# Antibody Fv variants against a Schistosoma DUF6451 protein

## The starting design and how it sits

The starting design is an antibody Fv that lies across two helical stretches of a DUF6451 domain-containing protein from Schistosoma. Every structure and every effect on binding described here is computed, not measured.

Target sequence, possibly a single domain of the protein: MEDVKTFTYLGSMIDERGGSDADVKARTSKARATYLQLRNVWNSEQLSTNTRVRIFNTNVKTVLLYGAETWRTTKAIIQKIQMFINSCLRKILQIRWPNTINNNVLWERTNQIPVEEEIRRKRWKWIGHT

Starting Fv: VH: QVQLQQSGPRLVRPSQTLSLTCAISGDSVSSKGNPWSWIRQSPSRGLEWLGRTFFASKWWNDYAVSVKSRITVNPDTSRNQFTLQLNSVTPEDTALYYCARGLWEYFVDVFAYWGQGTLVTVSS VL: QSALTQPASVSGSPGQSITISCTGTSSDIGPDEPVTWYQQHPDKAPKVLLYYNDERASGVSSRFSGSKSGNTASLTISGLQAEDQADYHCSSETRNDQEVFGGGTKLTVL

The predicted pose of the binder on its target:
């Protein structure tokens, strides 16, 4: 069962209109695998939040957003990516019920921006805007 | 096509260990990122996820808090299967047991492939 | 006790719409913890209806729709048909690496 021949139950459920959908799916699968491999980092009481966020940005977000400037992503796909990042960041901050924070506070504390904006900025740099 | 075939005893005495096996065809138990879960169902509790195993650089386990002290889920790569062991069973562990393959599409574990189910009764 | 709360039963007449709710804590079913809905007919394993809150599984009628607001997910079935009579289960992958289910909802089509 190799990457080249992967067919999933959900693969047929995804709208065919997203021309780079298979590439996005591969990136998200790799990003989740990388996140899980670093479980001890996220649960560490010895590492600061800033250090955990840095490790997340360099190891998980880098994999997730590699080549994102070339994607033809729908708003639905952008939302799923954003939900994943938000969930990871809340785990990194060790936020547990009943304590909650909204997304604006989350992004402020983790020095993040909405992923749609990150992708837009990557596209901007790629085509060389003034 | 992924198929899951369950086997194991249908009657277990209280205090013994419940052991079930899920044989996999059409995929490898060691496929990266695919979680392999055990889920049970009873009239009083509905569906109850028990635990999973998955491979991501190494083997990982997640167990439901309610059974964490009694459960083990193990892959068997040589036979392409995974097993459930639930220690110290009581009549409350009587349920229909399913194995399931999750799909890691869009960061979620969706139980898309299920075994046929094994009704296990715990009584003397 | 189930981590996610669903009504035990719901009923409706053919052609009507019904909604099944699924509620829990922000760690279990918060805005960034996606919900999956399963349909289960008697003596069968559950079958995926919706995943990621509102994405329909392949072959699932557009009469099934989902939404999520805060810590509550909803499954809506419009144009009820006799074959919709089944048990419906919600689930989520929680922030704490747990998979949790609701208690299940029995839908009766009268």
């Amino acid at each position: 069962m190799e990457d080249v021949k992967t067919f999933t139950y959900l693969g047929s459920m995804i709208d065919e209109r997203g021309g780079s959908d298979a590439d996005v799916k591969a990136r998200t699968s790799k990003a989740r695998a990388t996140y899980l491999q670093l479980r001890n980092v996220w649960n560490s009481e010895q590492l600061s939040t800033n250090t955990r966020v840095r490790i997340f940005n360099t190891n998980v977000k880098t994999v997730l957003l590699y080549g994102a400037e070339t994607w033809r992503t729908t708003k639905a796909i952008i939302q799923k990516i954003q939900m994943f990042i938000n969930s990871c960041l809340r785990k990194i901050l060790q936020i547990r019920w009943p304590n909650t924070i909204n997304n604006n506070v989350l992004w402020e504390r983790t020095n993040q921006i909405p992923v749609e904006e990150e992708i837009r900025r990557k596209r901007w740099k790629w085509i060389g805007h003034t | 096509q992924v198929q899951l075939q369950q086997s194991g005893p249908r009657l277990v005495r209280p205090s013994q260990t419940l052991s079930l096996t899920c044989a996999i065809s059409g995929d490898s138990v060691s496929s990266k990122g695919n979680p392999w879960s055990w889920i049970r169902q009873s009239p009083s509790r509905g569906l109850e996820w028990l635990g999973r195993t998955f491979f991501a650089s190494k083997w990982w386990n997640d167990y439901a808090v309610s059974v964490k002290s009694r459960i083990t889920v193990n892959p068997d790569t040589s036979r392409n299967q995974f097993t459930l062991q639930l220690n110290s069973v009581t009549p409350e562990d009587t349920a229909l047991y399913y194995c399931a393959r999750g799909l890691w599409e869009y960061f979620v574990d969706v139980f898309a492939y299920w075994g046929q189910g094994t009704l296990v009764t715990v009584s003397s | 006790q189930s981590a996610l709360t669903q009504p035990a039963s719901v009923s409706g007449s053919p052609g009507q719409s019904i909604t099944i709710s699924c509620t829990g804590t922000s760690s279990d079913i918060g805005p960034d913890e996606p919900v999956t809905w399963y349909q289960q007919h008697p003596d069968k394993a559950p079958k995926v209806l919706l995943y990621y809150n509102d994405e329909r599984a392949s072959g699932v009628s557009s009469r099934f729709s989902g939404s999520k607001s805060g810590n509550t997910a909803s499954l809506t079935i419009s144009g009820l048909q006799a074959e919709d009579q089944a048990d419906y289960h919600c689930s989520s992958e929680t922030r704490n690496d747990q998979e949790v289910f609701g208690g299940g909802t029995k839908l009766t089509v009268l």

Residues are numbered sequentially along each chain, not by an antibody scheme.

The target surface is rich in lysine and arginine. Heavy-chain Glu105 and Asp62 form salt bridges with target Lys25 and Arg39, while light-chain Asp32, Glu55 and Glu93 pair with target Arg90, Lys80 and Arg32, respectively. CDR-H2 covers target Leu36 and Gln37, CDR-H3 spans both helical stretches, and CDR-L1 reaches the loop bearing target Trp97.

Each candidate is made from and compared with the template, meaning the best design so far.

## CDR-H3 and the light-chain loops

The first candidate combines heavy-chain Trp104Phe with light-chain Asp32Tyr and Asn96Asp. In the template, the tryptophan rests on target Arg32 and Leu36, the aspartate touches target Met83, Asn86 and Ser87 besides pairing with Arg90, and the asparagine hydrogen-bonds to target Arg96. With these substitutions, predicted binding weakens. The candidate has no reliable pose, so its contacts cannot be read. Losing the salt bridge may contribute, but no single substitution can be blamed.

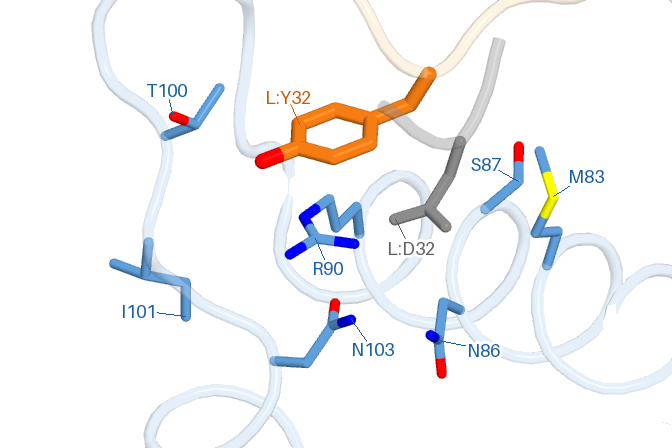
Light-chain Asp32Tyr, with the old side chain gray, the new one orange, and target residues including Met83, Asn86, Ser87 and Arg90 blue. Throughout, dashed lines are the polar contacts of just the one model drawn; only those that persist from model to model count as bonds in the text.

Light-chain Asp97Asn neutralizes a CDR-L3 residue that forms salt bridges with target Arg39 and Lys91. If this substitution were made, binding would probably improve, and the candidate becomes the template. The asparagine lies against target Leu36, and its light-chain neighbours Arg95 and Asn96 now reach target Lys91, while hydrogen bonds to target Arg96 and Trp97 disappear. A neutral amide may be easier to place beside leucine than a carboxylate, although the contacts do not show why that outweighs the lost salt bridges.

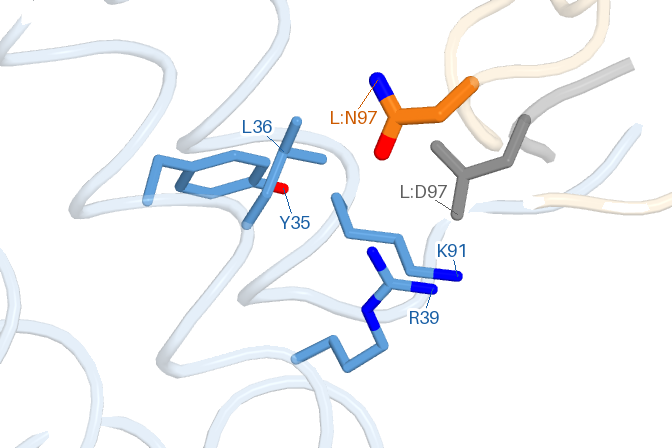
Light-chain Asp97Asn among target Tyr35, Leu36, Arg39 and Lys91.

Heavy-chain Trp104Tyr, Phe107Tyr and Asp109Ser change CDR-H3 together. The tryptophan touches target Arg32 and Leu36, the phenylalanine sits among target Thr28, Arg32, Leu64 and Phe84, and the aspartate has no consistent partner. Predicted engagement of the target wanes, and the template stands. In a shifted pose, heavy-chain Tyr104 hydrogen-bonds to target Ser29 and Arg32 but leaves Leu36, while heavy-chain Tyr107 trades target Leu64 for Ser87. The serine stays unengaged. The lost leucine contacts may matter, but the three effects cannot be separated.

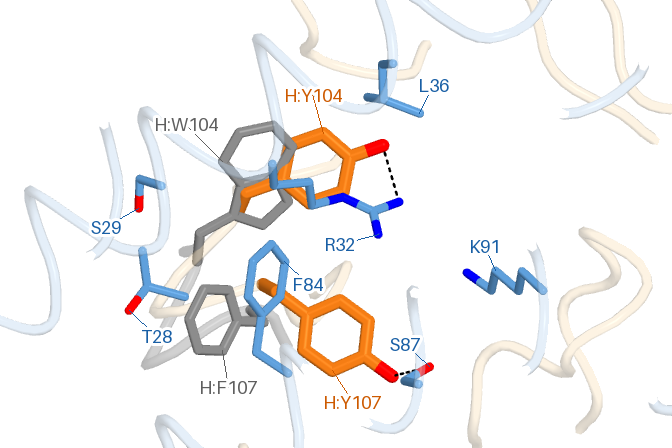
Heavy-chain Phe107Tyr and Trp104Tyr near target Thr28, Ser29, Arg32, Leu36, Phe84 and Ser87.

## The rim of the interface

Light-chain Pro31Gly replaces a CDR-L1 proline that only grazes target Met83. With glycine here, predicted binding weakens sharply, and no dependable pose emerges. So slight a contact does not explain the loss. In this template, proline may restrain the loop that presents light-chain Asp32 and Glu33 to the target.

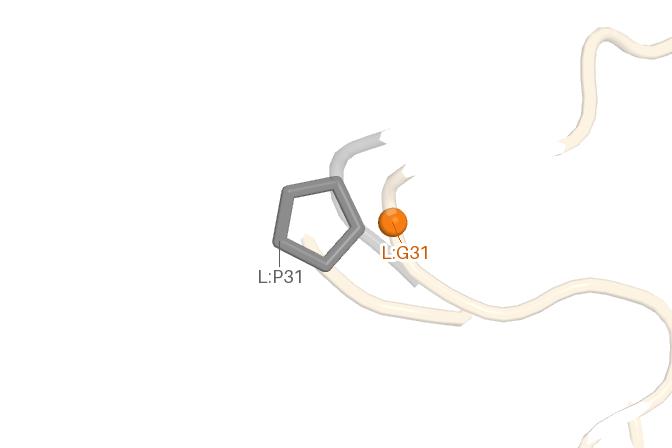
Light-chain Pro31Gly, with no target residue near enough to be drawn.

Light-chain Pro31Asp puts an acid in place of the same proline at the edge of target Met83. If this substitution were made alone, binding would probably be severely compromised, so the template is unchanged. The pose is again uncertain. Similar results from two very different replacements suggest that this template depends on the loop shape that proline supports.

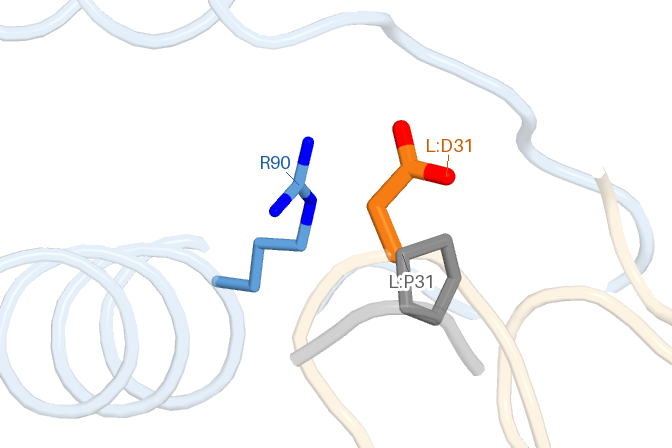
Light-chain Pro31Asp beside target Arg90.

Heavy-chain Ala56Lys lengthens a CDR-H2 residue that lightly brushes target Ala33 and Gln37. Modelled engagement falls steeply, and the alanine stays. There is no trustworthy pose to inspect, but a long, positive side chain plausibly crowds the helix and adds like charge near an already basic surface.

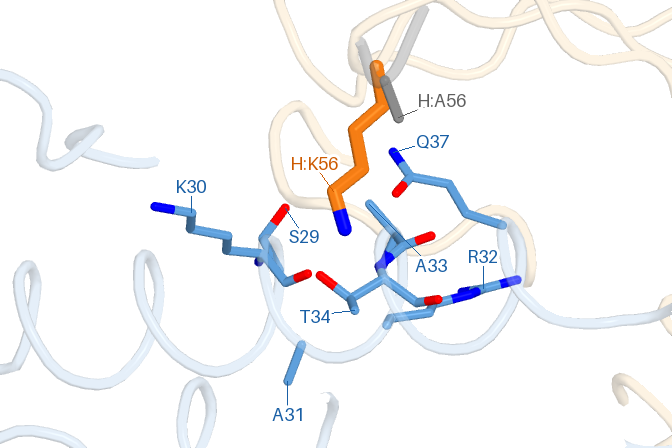
Heavy-chain Ala56Lys, laid onto the template's pose, beside target Ser29 through Thr34 and Gln37.

Light-chain Arg95Gly removes a CDR-L3 side chain that lies against target Arg90 and Lys91, despite their like charge. The arginine also hydrogen-bonds to the backbone of target Ile95. With this substitution, computed binding weakens, and the candidate is set aside. The glycine makes no lasting contact and the pose moves, giving light-chain Glu99 a salt bridge to target Arg32 but costing CDR-L1 contacts with target Met83 and Trp97. The arginine's reach and hydrogen bonding appear to be worth more than relief from repulsion.

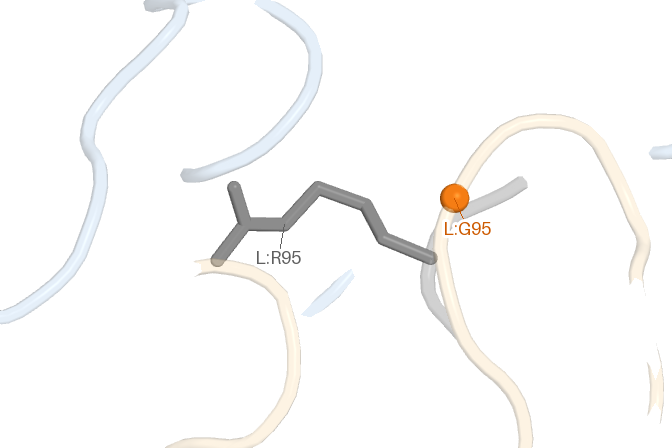
Light-chain Arg95Gly, with the template laid onto the candidate's pose and no target residue near enough to be drawn.

Heavy-chain Gly33Tyr places an aromatic ring in CDR-H1, where glycine scarcely reaches target Ser29. If this substitution were made, binding would probably be greatly improved, and the candidate becomes the template. The tyrosine lies across target Ser29, Lys30 and Ala33. Elsewhere, light-chain Val48 and Tyr51 pick up target Tyr9 and Leu10. The small serine and alanine side chains likely leave room for a flat ring to cover helix surface that glycine leaves bare.

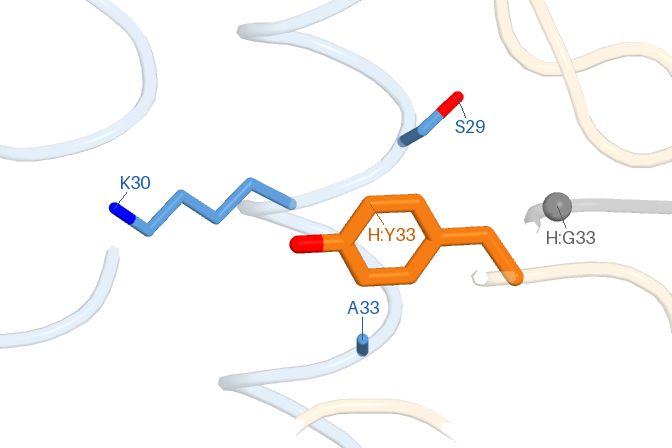
Heavy-chain Gly33Tyr against target Ser29, Lys30 and Ala33.

## CDR-H3, CDR-L3 and their surroundings

Heavy-chain Phe107Met replaces the ring that, in this template, sits among target Thr28, Leu64, Lys80, Ile81 and Phe84. With methionine, predicted binding holds steady, and the template keeps its phenylalanine. The methionine touches target Phe84 and Ser87 and preserves the backbone hydrogen bond to target Arg32, while heavy-chain Ser57 and Trp60 gain hydrogen bonds to target Gln37. A flexible hydrophobic side chain seems to serve about as well as the ring.

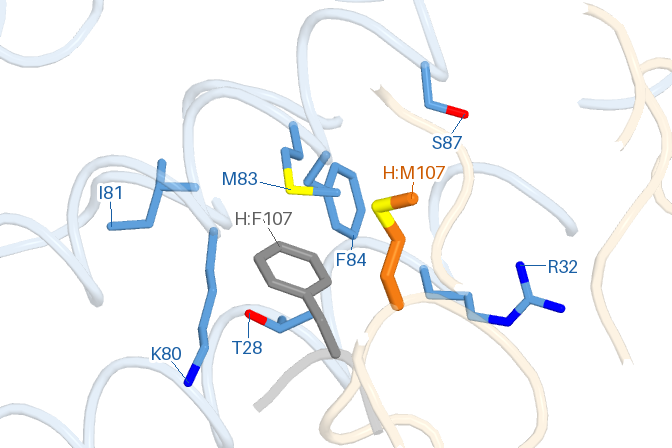
Heavy-chain Phe107Met among target Thr28, Arg32, Lys80, Ile81, Met83, Phe84 and Ser87.

Light-chain Asn97Pro changes the CDR-L3 residue resting on target Leu36. Predicted engagement wanes, so asparagine is retained. Proline still touches that leucine, but heavy-chain Phe107 loses its backbone hydrogen bond to target Arg32, and CDR-L1 gives up contacts with target Met83 and Trp97 while gaining one with Arg96. Proline's constrained backbone may disturb the seating of neighbouring loops.

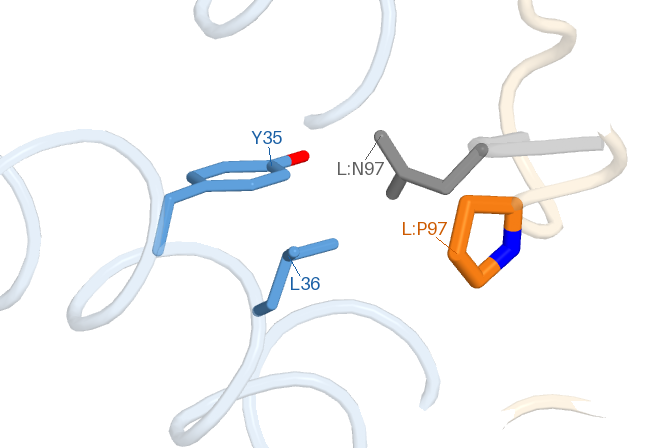
Light-chain Asn97Pro beside target Tyr35 and Leu36.

Heavy-chain Leu103Trp and Glu105Lys come together with light-chain Arg95Asn. The leucine touches target Tyr9 and Leu10, the glutamate bonds to target Thr6 and Lys25, and the arginine lies against target Arg90 and Lys91. If these substitutions were made, binding would probably be compromised, and none is kept. The pose shifts, with both new heavy-chain side chains against target Lys25 and the asparagine against target Lys91 and Arg96. Turning a salt bridge into a pair of like charges is a plausible cost, though it is not tested alone.

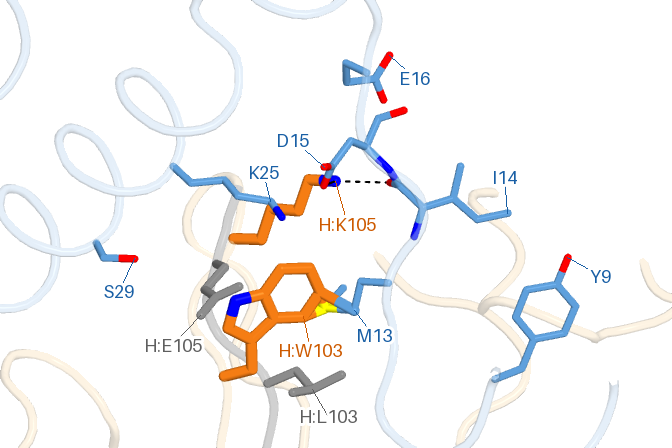
Heavy-chain Glu105Lys and Leu103Trp near target Tyr9, Met13 through Glu16, Lys25 and Ser29.

Heavy-chain Phe107Met is next combined with light-chain Pro31Asp and Thr94Asp. The phenylalanine occupies the patch around target Leu64, Ile81 and Phe84, the proline skims target Met83, and the threonine has no regular target contact. Modelled engagement intensifies, and all three substitutions enter the template. In a shifted pose, the methionine lies on target Met83 and Phe84, and CDR-H2 gains hydrogen bonds to target Gln37. Light-chain Asp94 just reaches target Lys91, while light-chain Asp31 has no stable partner.

Added negative charge may suit the basic surface, but the direct contacts explain little, and no one substitution earns the credit. Light-chain Pro31Asp is strongly disfavored alone in an earlier template, so the need for that proline evidently depends on the surrounding sequence or pose.

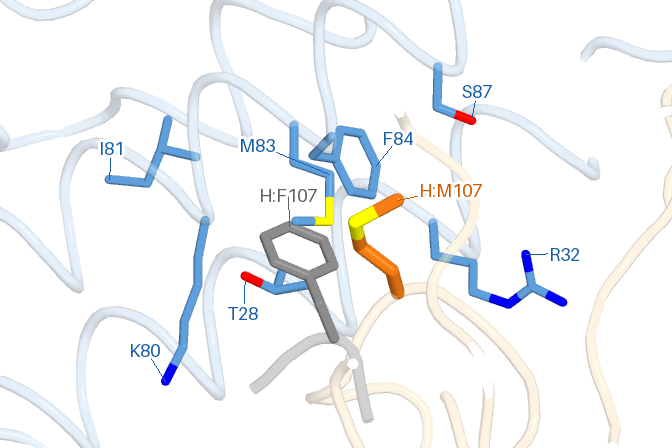
Heavy-chain Phe107Met in the combined candidate, with target Thr28, Arg32, Lys80, Ile81, Met83, Phe84 and Ser87.

Heavy-chain Leu103Ile and Trp104Phe are joined by light-chain Arg95Gln. The leucine now only brushes target Gly11 and Ile14, the tryptophan covers target Ser29, Arg32, Ala33 and Leu36, and the arginine contacts target Lys91, Ile95 and Arg96. With these substitutions, computed binding is about the same, and the template stays. The isoleucine makes no steady contact, the phenylalanine keeps all the tryptophan's partners except target Ser29, and the glutamine still touches target Arg96 and hydrogen-bonds to the Ile95 backbone. Preserving these contacts may be enough, even though hydrogen bonds to target Gln37 and Lys91 are lost elsewhere.

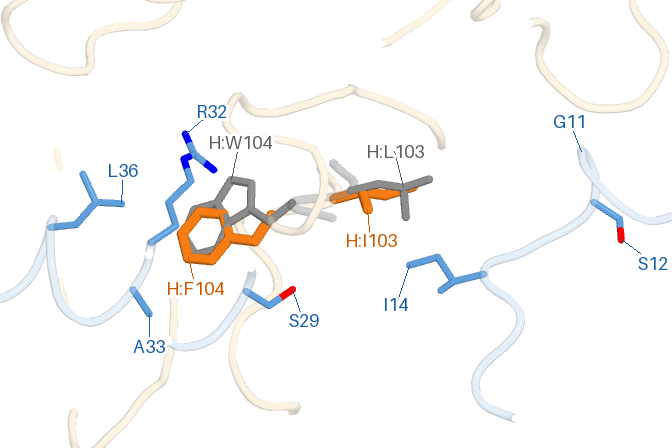
Heavy-chain Trp104Phe and Leu103Ile near target Gly11, Ile14, Ser29, Arg32, Ala33 and Leu36.

Light-chain Asn97Ser shortens a residue that now touches target Leu36 and hydrogen-bonds to target Lys91. If this substitution were made, binding would probably be unaffected, and it is not carried forward. Serine gives up the leucine contact but keeps the hydrogen bond, suggesting that a small, neutral polar side chain suffices here.

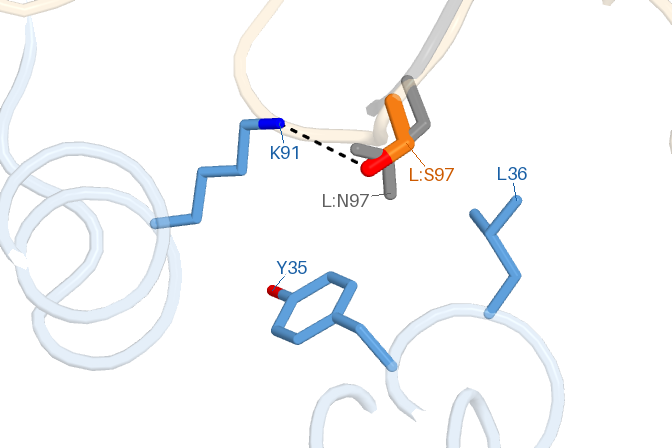
Light-chain Asn97Ser beside target Tyr35, Leu36 and Lys91.

Light-chain Glu93Tyr replaces a CDR-L3 acid that forms salt bridges with target Arg32 and Lys91. Predicted engagement declines, and the glutamate remains. The tyrosine leans on target Arg32 without either salt bridge, the pose moves, and heavy-chain Ser57 and Trp60 lose hydrogen bonds to target Gln37. Ring packing probably cannot replace charge pairing between these basic residues.

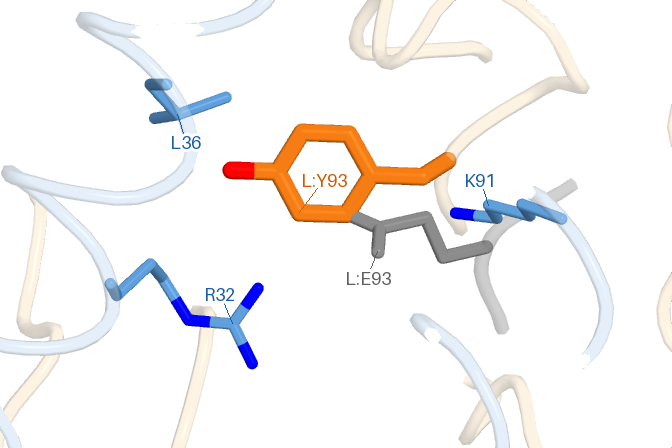
Light-chain Glu93Tyr among target Arg32, Leu36 and Lys91.

## The whole interface

The highest-ranked design carries heavy-chain Gly33Tyr and Phe107Met with light-chain Pro31Asp, Thr94Asp and Asp97Asn. Its predicted binding is far better than the starting design's, and its interface is modelled with confidence.

Its sequence: VH: QVQLQQSGPRLVRPSQTLSLTCAISGDSVSSKYNPWSWIRQSPSRGLEWLGRTFFASKWWNDYAVSVKSRITVNPDTSRNQFTLQLNSVTPEDTALYYCARGLWEYMVDVFAYWGQGTLVTVSS VL: QSALTQPASVSGSPGQSITISCTGTSSDIGDDEPVTWYQQHPDKAPKVLLYYNDERASGVSSRFSGSKSGNTASLTISGLQAEDQADYHCSSEDRNNQEVFGGGTKLTVL

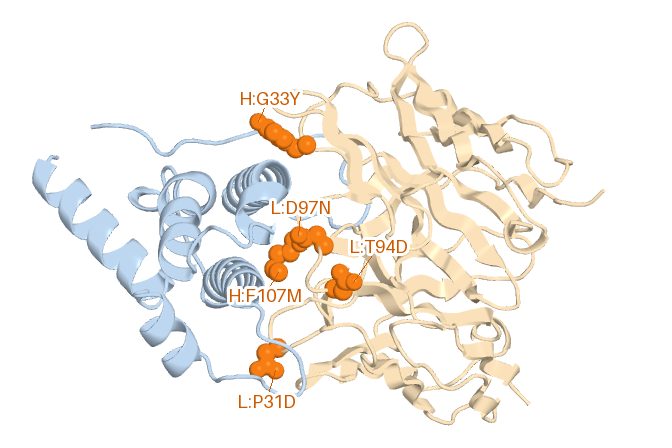
The whole complex, with the target pale blue, the Fv pale orange, and side chains that differ from the starting design as orange spheres.

The predictions favor aromatic cover along the target helix from Ser29 to Leu36. Tyrosine at heavy-chain 33 gives the clearest single gain, and tryptophan at heavy-chain 104 lies on the same stretch, with phenylalanine tolerated there in one combination. Heavy-chain 107 suits a hydrophobic side chain, either phenylalanine or methionine, against target Phe84.

They also favor well-placed acids, especially glutamate at light-chain 93 between target Arg32 and Lys91. Heavy-chain Asp62 and light-chain Asp32 and Glu55 keep their salt bridges, though none is tested alone. Acid is not preferred everywhere: light-chain 97 does best with neutral asparagine or serine. Light-chain 95 suits a long polar side chain, arginine or probably glutamine, that reaches the backbone of target Ile95.

The predictions disfavor lysine at heavy-chain 56, tyrosine at light-chain 93, glycine at light-chain 95 and proline at light-chain 97, and less certainly a positive charge facing target Lys25. They also argue against replacing light-chain Pro31 in isolation, since aspartate fares well there only alongside other substitutions.